# Mutating a nanobody against a coiled-coil-helix protein

The target is coiled-coil-helix-coiled-coil-helix domain-containing protein 7 from Plakobranchidae, or possibly one domain of it. The site is a largely helical surface with adjoining loops, mixing aromatic, aliphatic and polar side chains.

Target sequence: MADDKQKHRFCDNQHKKSAYEAAMHFKNPCVKEHQMTMQCLDETGYDRAQCDKFYENYRNCKKFWSWITAERKRKGIKPHLPDPDDREAVKQEYIHLMHQT

Starting nanobody: QVQLQESGGGLVQAGGSLTLSCAVSGLTFSLFAMGWFRQAPGKEREFVAAISASGGSTYYTDSVKGRFTISRDNAKNTVFLQMNSLKPEDTAVYYCAAGLDIDLDPDDVEYFLYYWGQGTQVTVSS

The predicted pose of the binder on its target:
């Protein structure tokens, strides 16, 4: 199971990404939302109007994490952008604060 | 498959000029913002320049303002970096990158662009 699936995924998703590109994707907390937007564009022949809700979802994700990063910087908490393993816990901490404004 | 292919790099004397080009395929170019980044030996990658999908907005790091010009030709799916008054500190591998316009933030020192080329070497001798 894993060998066949890994071989298939390796062939489908392994193209010329530099180590730098991988680091940039790792640092984007909204990479899934970005991929959903790109997927919609691919499926609709790049009809941006049909993908407005995916664009809005991605934009909102970026605003949320920009706000969290700015708050952590203001409070002196490092790293300013949480590491991937910490993001769900930090998200829960800040999600109720988003509703109070 | 999205491909970004840089060209135009090389060896040039200080004070000289080069034009870098980046040909893009596998995406609808007019929907994407484009950027140039560079990495010198032993240093972290740094932002150089970016241009919006429409070409209406351009952004530059301070060290290249007035010397470098980013432009695009959406009919040819190509972005350019005109580099004038080159200095030895401009020596680096230059990378072309593409992303959505909403990934450009004029208040941010770094821009997160999603697709990247393999780079072209620019060497400026004194």
């Amino acid at each position: 199971m894993a060998d066949d699936k890994q071989k298939h995924r390796f062939c489908d998703n392994q193209h010329k990404k530099s180590a730098y590109e991988a680091a940039m994707h790792f640092k984007n907390p909204c990479v899934k939302e970005h991929q959903m937007t790109m997927q919609c564009l691919d499926e609709t022949g790049y009809d941006r109007a049909q993908c407005d809700k995916f664009y809005e979802n991605y934009r909102n994700c970026k605003k949320f994490w920009s706000w969290i990063t700015a708050e952590r910087k203001r409070k002196g908490i490092k790293p300013h952008l949480p590491d991937p393993d910490d993001r769900e816990a930090v998200k829960q901490e800040y999600i109720h604060l988003m509703h109070q404004t | 498959q999205v491909q970004l292919q840089e060209s135009g790099g090389g060896l040039v004397q200080a004070g000289g000029s080069l034009t870098l080009s980046c040909a893009v395929s596998g995406l609808t170019f007019s929907l994407f913002a484009m950027g140039w980044f560079r990495q010198a030996p032993g240093k972290e990658r740094e932002f150089v320049a970016a241009i919006s999908a429409s070409g209406g907005s351009t952004y530059y790091t301070d060290s290249v303002k007035g010397r470098f010009t980013i432009s695009r030709d959406n009919a040819k799916n190509t972005v350019f970096l005109q580099m004038n008054s080159l200095k030895p500190e401009d020596t680096a591998v230059y990378y072309c990158a593409a992303g959505l316009d909403i990934d450009l933030d004029p208040d941010d020192v770094e821009y997160f662009l999603y697709y990247w080329g393999q780079g072209t070497q620019v060497t400026v001798s004194s």

All structures and binding outcomes here are computed predictions, not measurements. Residues are numbered sequentially along each chain, without an antibody numbering scheme. Each mutant is built on and compared with the incumbent, the best design so far.

## F32Y and D103K

Q: The binder's Phe32 (CDR1) and Asp103 (CDR3) have no known partners, because the starting design cannot be placed reliably. What do F32Y and D103K do to predicted affinity?

A: They reduce it. The added hydroxyl and reversed charge leave the placement uncertain, so contacts offer no explanation.

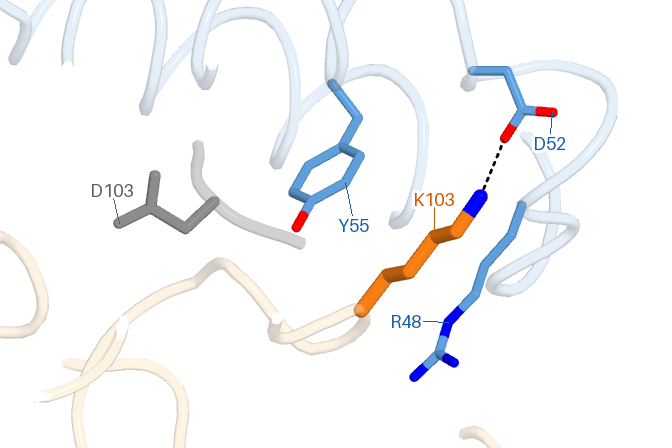
D103K near target Arg48, Asp52 and Tyr55, with the old binder laid onto the new pose; in close-ups, old side chains are gray, new ones orange and target residues blue. Each close-up shows one of several predicted models, with close polar atoms joined by dashes; only those that persist from model to model count as bonds in the text.

## F32S

Q: F32S swaps the same CDR1 ring for a small polar group. Is modelled binding tighter, looser or the same?

A: Looser, again without a dependable pose. Phenylalanine may suit this position better than serine, but no contacts show why.

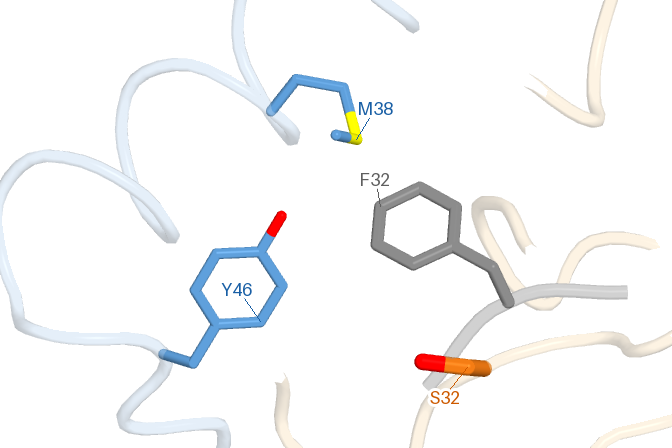
F32S with target Met38 and Tyr46.

## I102V and Y111L

Q: The binder's Ile102 and Tyr111, both in CDR3, also lack established partners. How do I102V and Y111L affect predicted recognition?

A: Recognition improves, and this mutant becomes the incumbent. A credible pose emerges, with Val102 against target Tyr55 and Tyr58, and Leu111 grazing target Met24 and Asn28. Smaller side chains may help the loop settle, though neither mutation is tested alone.

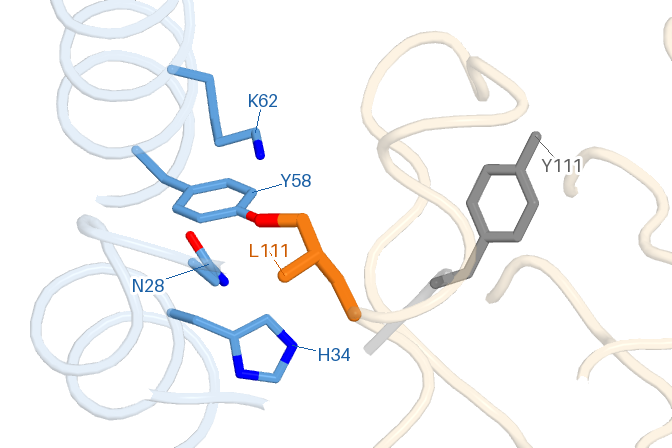
Y111L with target Asn28, His34, Tyr58 and Lys62, the old binder laid onto the new pose.

## D108Y and Y114R

Q: In CDR3, Asp108 forms a salt bridge with target Lys62, and Tyr114 rests against target His34 and Met38. Do D108Y and Y114R favour or disfavour predicted binding?

A: They disfavour it, and the pose becomes unreliable. Losing the charge pair could be responsible, as could putting a charge where a ring lay.

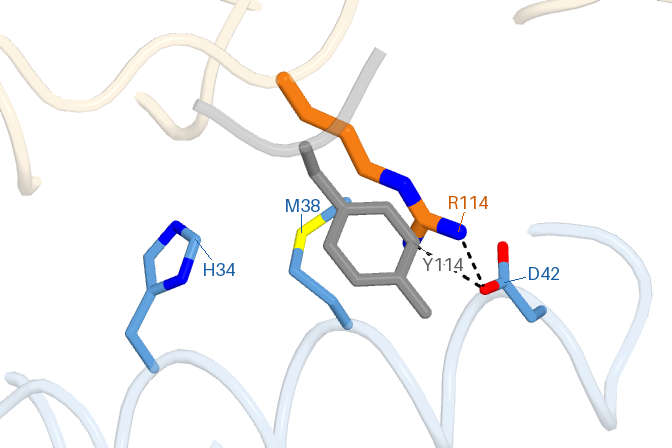
Y114R with target His34, Met38 and Asp42.

## G26R and L100F

Q: Gly26 in CDR1 brushes target Tyr46, while Leu100 in CDR3 nestles among target His34, Thr37, Met38, Tyr55 and Tyr58. With G26R and L100F, does predicted binding go down?

A: Yes, it drops sharply, and no trustworthy pose remains. Phenylalanine may overfill the hollow, or CDR1 may need glycine's flexibility.

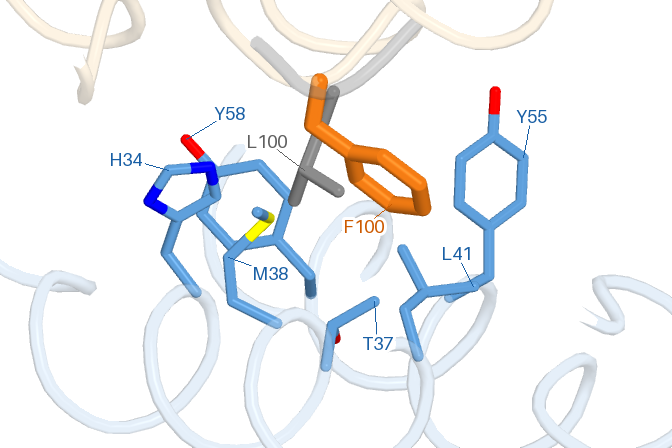
L100F with target His34, Thr37, Met38, Leu41, Tyr55 and Tyr58.

## G26I and D101F

Q: The binder's Gly26 lightly meets target Tyr46, and Asp101 in CDR3 skims target Tyr55. Do G26I and D101F leave the target bound more firmly in the model?

A: No, far less firmly, with the placement again uncertain. Both mutants lacking Gly26 fare badly, hinting that its backbone freedom matters, but each carries another mutation.

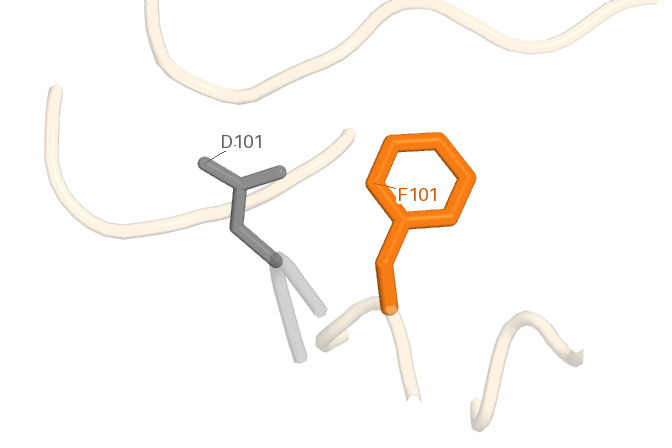
D101F, with the mutant laid onto the earlier design's pose and no target residue near enough to draw.

## L100I

Q: The binder's Leu100 sits among target His34, Thr37, Met38, Tyr55 and Tyr58. What does its isomer, introduced by L100I, do to predicted affinity?

A: It raises it, and the mutation is kept. Ile100 has the same neighbours, but the pose shifts: the backbone of binder Asp103 gains a hydrogen bond to target Lys62, while binder Tyr115 leaves target Met38. Branching nearer the backbone may seat the loop better without adding bulk.

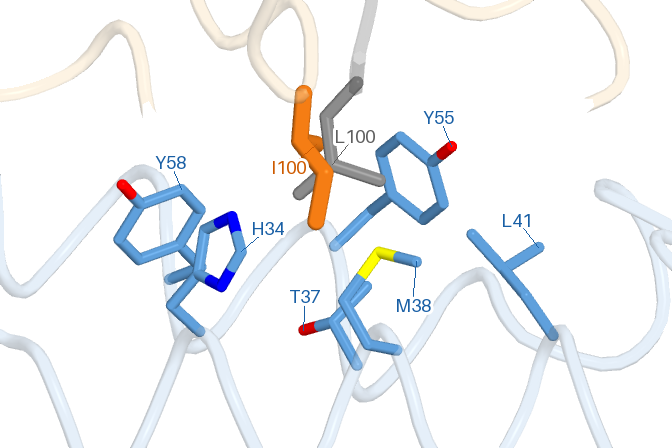
L100I with target His34, Thr37, Met38, Leu41, Tyr55 and Tyr58.

## T28K and Y114F

Q: Thr28 in CDR1 leans on target Tyr46. The binder's Tyr114 now touches target His25 and His34, hydrogen bonding to the former. With T28K and Y114F, is modelled binding tighter, looser or the same?

A: Tighter, so both carry forward. Lys28 stays against target Tyr46, although binder Leu31 loses that contact. Phe114 lies among target Asn28, Val31, His34 and Tyr58. Shedding the hydroxyl plausibly suits this partly nonpolar niche, but the lysine may contribute too.

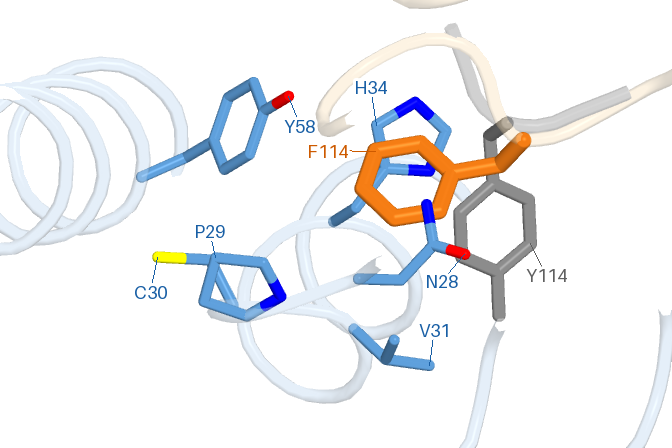
Y114F with target Asn28, Pro29, Cys30, Val31, His34 and Tyr58, the old binder laid onto the new pose.

## L113E

Q: Leu113 in CDR3 only grazes target Asn28. How does L113E affect predicted recognition?

A: Recognition looks essentially the same, and the incumbent stays. Glu113 lies against target Asn28 and forms a salt bridge with target Lys62. However, the pose shifts, costing binder Ile100 its backbone hydrogen bond to target His34 and binder Val102 its contact with target Tyr55. Gains and losses may cancel.

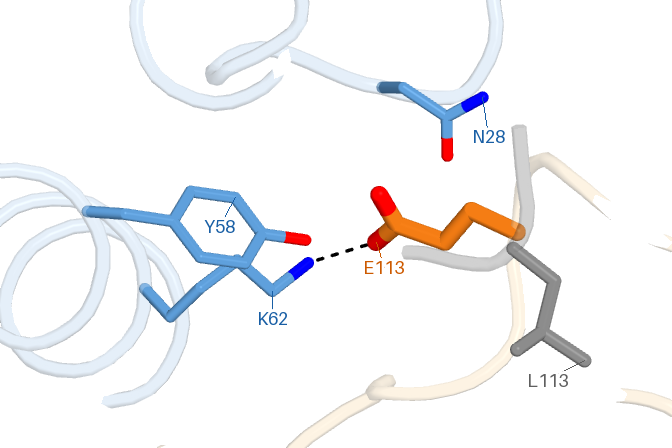
L113E with target Asn28, Tyr58 and Lys62.

## F112L

Q: Phe112 in CDR3 contacts target Pro29, Cys30, Tyr58 and Lys62. Does F112L favour or disfavour predicted binding?

A: It favours binding and joins the incumbent. Leu112 itself touches only target Lys62, but in the shifted pose the binder's backbone gains hydrogen bonds from Ile100 to target Tyr58 and from Glu110 to target Asn28. Binder Asp108 also reaches target Ser66. Removing the ring probably lets the loop lie closer.

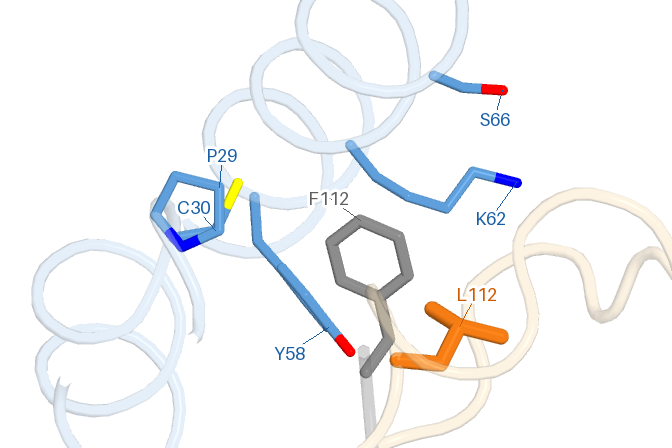
F112L with target Pro29, Cys30, Tyr58, Lys62 and Ser66.

## F114G

Q: The binder's Phe114 is surrounded by target Asn28, Cys30, Val31, His34 and Tyr58. If F114G removes its side chain, does predicted binding go down?

A: Yes, steeply. Gly114 makes only glancing contact with target His34 and Met38. The pose moves, and binder Ile100 loses its backbone hydrogen bonds to target His34 and Tyr58. The ring appears to anchor CDR3, and new CDR1 contacts do not compensate.

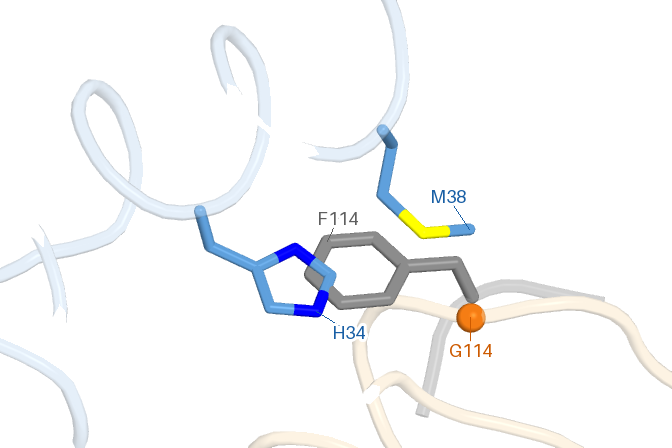
F114G with target His34 and Met38, the old binder laid onto the new pose.

## V109L and L113E

Q: In CDR3, Val109 has no lasting target contact, while the backbone of Leu113 now hydrogen bonds to target Asn28. Do V109L and L113E give firmer modelled binding?

A: No, much weaker. Leu109 stays clear of the target, and Glu113 merely brushes target Met24, Lys27 and Asn28, without that hydrogen bond. Backbone bonds from binder Ile100 to target Tyr58 and binder Asp103 to target Lys62 also disappear. Glutamate, tolerated earlier, may suit the reseated loop poorly, though V109L could share the blame.

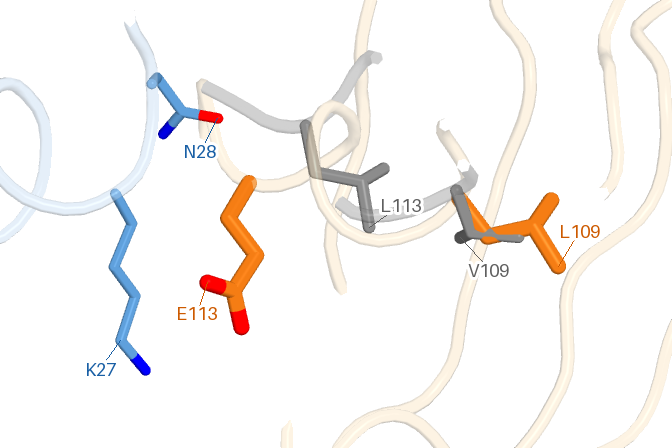
L113E and V109L with target Lys27 and Asn28.

## A53S

Q: Ala53 in CDR2 makes no sustained contact with the target. What does A53S do to predicted affinity?

A: It leaves it about the same and is not adopted. Ser53 finds no partner either, which probably explains why its hydroxyl matters little.

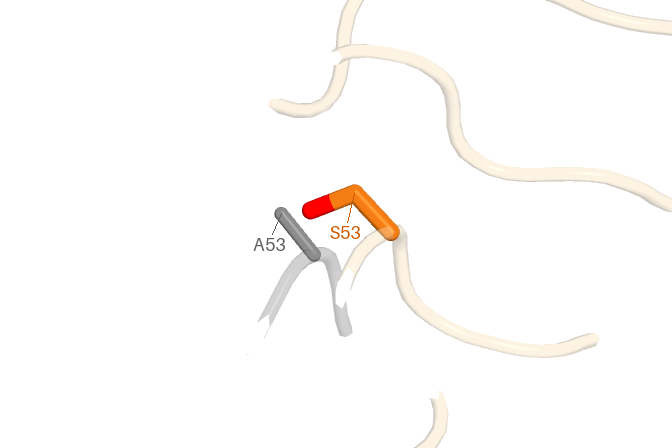
A53S, with no target residue near enough to draw.

## L104F and L113E

Q: Leu104 in CDR3 has no regular target partner, and binder Leu113 bonds through its backbone to target Asn28. With L104F and L113E, is modelled binding tighter, looser or the same?

A: Far looser. Phe104 remains unengaged, while Glu113 hydrogen bonds to target His25 and Asn28, and binder Asp101 pairs with target Arg48. Yet the pose shifts, and binder Ile100 loses its backbone bonds to target His34 and Tyr58. The new polar contacts seem a poor exchange, although either mutation could cause the shift.

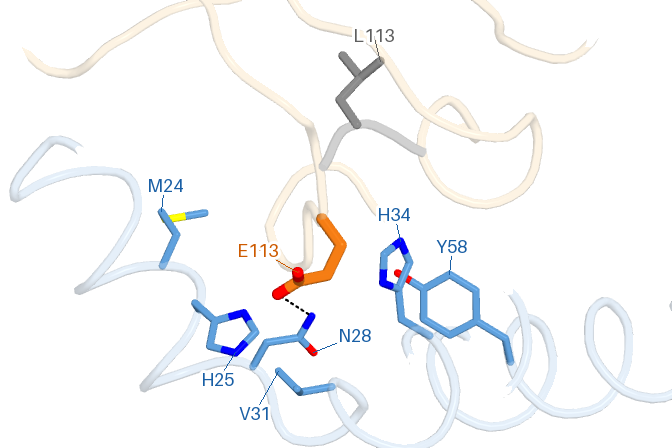
L113E with target Met24, His25, Asn28, Val31, His34 and Tyr58, the old binder laid onto the new pose.

## L27V and L111I

Q: Leu27 in CDR1 skims target Tyr46. The binder's Leu111 rests against target Pro29, Trp65, Ser66 and Leu81, its backbone bonded to target Asn28. How do L27V and L111I affect predicted recognition?

A: It is essentially unchanged, so the incumbent stands. Val27 grazes target Met38 and Tyr46. Ile111 keeps the backbone bond and meets target Lys62, Trp65 and Leu81. These similar hydrophobic side chains seem to do much the same job.

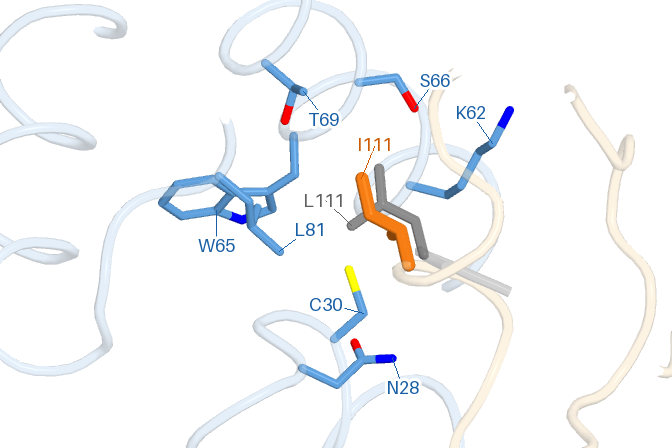
L111I with target Asn28, Cys30, Lys62, Trp65, Ser66, Thr69 and Leu81.

## L31I

Q: Leu31 in CDR1 again lies against target Tyr46. Does L31I favour or disfavour predicted binding?

A: It strongly disfavours it. Ile31 still touches target Tyr46, but binder Leu113 loses its backbone bond to target Asn28. In the framework, Arg45 leaves target Met24 and Trp116 meets target Tyr20. The altered branching may disturb distant contacts, though local ones do not explain so large a loss.

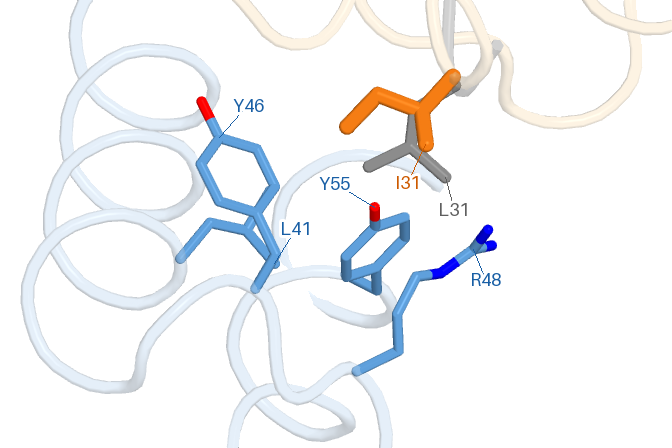
L31I with target Leu41, Tyr46, Arg48 and Tyr55.

## L31F and Y115H

Q: The binder's Leu31 contacts target Tyr46, and Tyr115 in CDR3 lies against target His34. With L31F and Y115H, does predicted binding go down?

A: Yes, heavily, and the binder can no longer be placed with confidence. Position 31 may specifically need leucine's shape, but the smaller, more polar His115 could also be responsible.

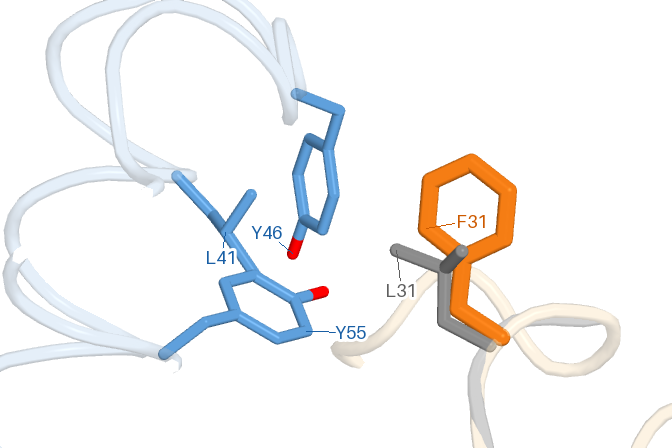
L31F with target Leu41, Tyr46 and Tyr55, the mutant laid onto the earlier design's pose.

## What this target wants from a binder

The best design carries T28K, L100I, I102V, Y111L, F112L and Y114F. It is predicted to bind far better than the start, with moderate confidence in its interface.

Final sequence: QVQLQESGGGLVQAGGSLTLSCAVSGLKFSLFAMGWFRQAPGKEREFVAAISASGGSTYYTDSVKGRFTISRDNAKNTVFLQMNSLKPEDTAVYYCAAGIDVDLDPDDVELLLFYWGQGTQVTVSS

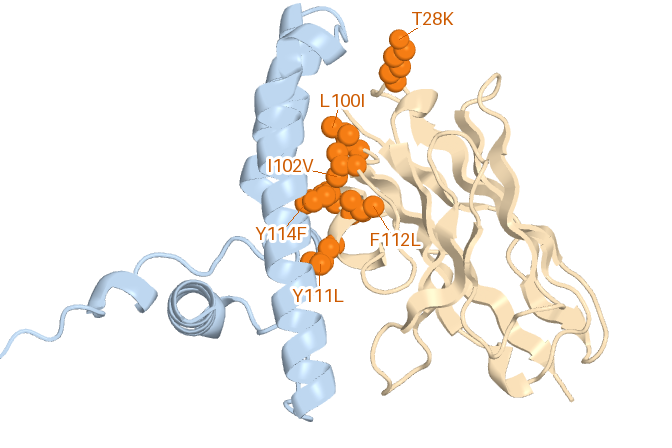
The final complex, with the target pale blue, the binder pale orange and side chains that differ from the start as orange spheres.

The predictions favour an interface carried by hydrophobic CDR3 residues. They prefer isoleucine at binder position 100, among target His34, Thr37, Met38, Tyr55 and Tyr58, with valine at 102 beside the same tyrosines. Position 114 suits phenylalanine, next to target Val31 and His34. Leucine does better than phenylalanine at 112, and either leucine or isoleucine appears to serve at 111, against target Trp65 and Leu81.

The favoured pose also has CDR3 backbone hydrogen bonds to target Asn28, His34, Tyr58 and Lys62, and a salt bridge from binder Asp108 to target Lys62. In CDR1, Lys28 and Leu31 meet target Tyr46, and Phe32 meets target Met38.

The clearest mutations to avoid are F114G and L31I, followed by F32S. Replacing binder Gly26, enlarging position 100 and adding glutamate at 113 in the final loop look risky, although that evidence comes from paired mutations. New polar contacts bring no predicted gain here when they come at the expense of the loop's backbone hydrogen bonds.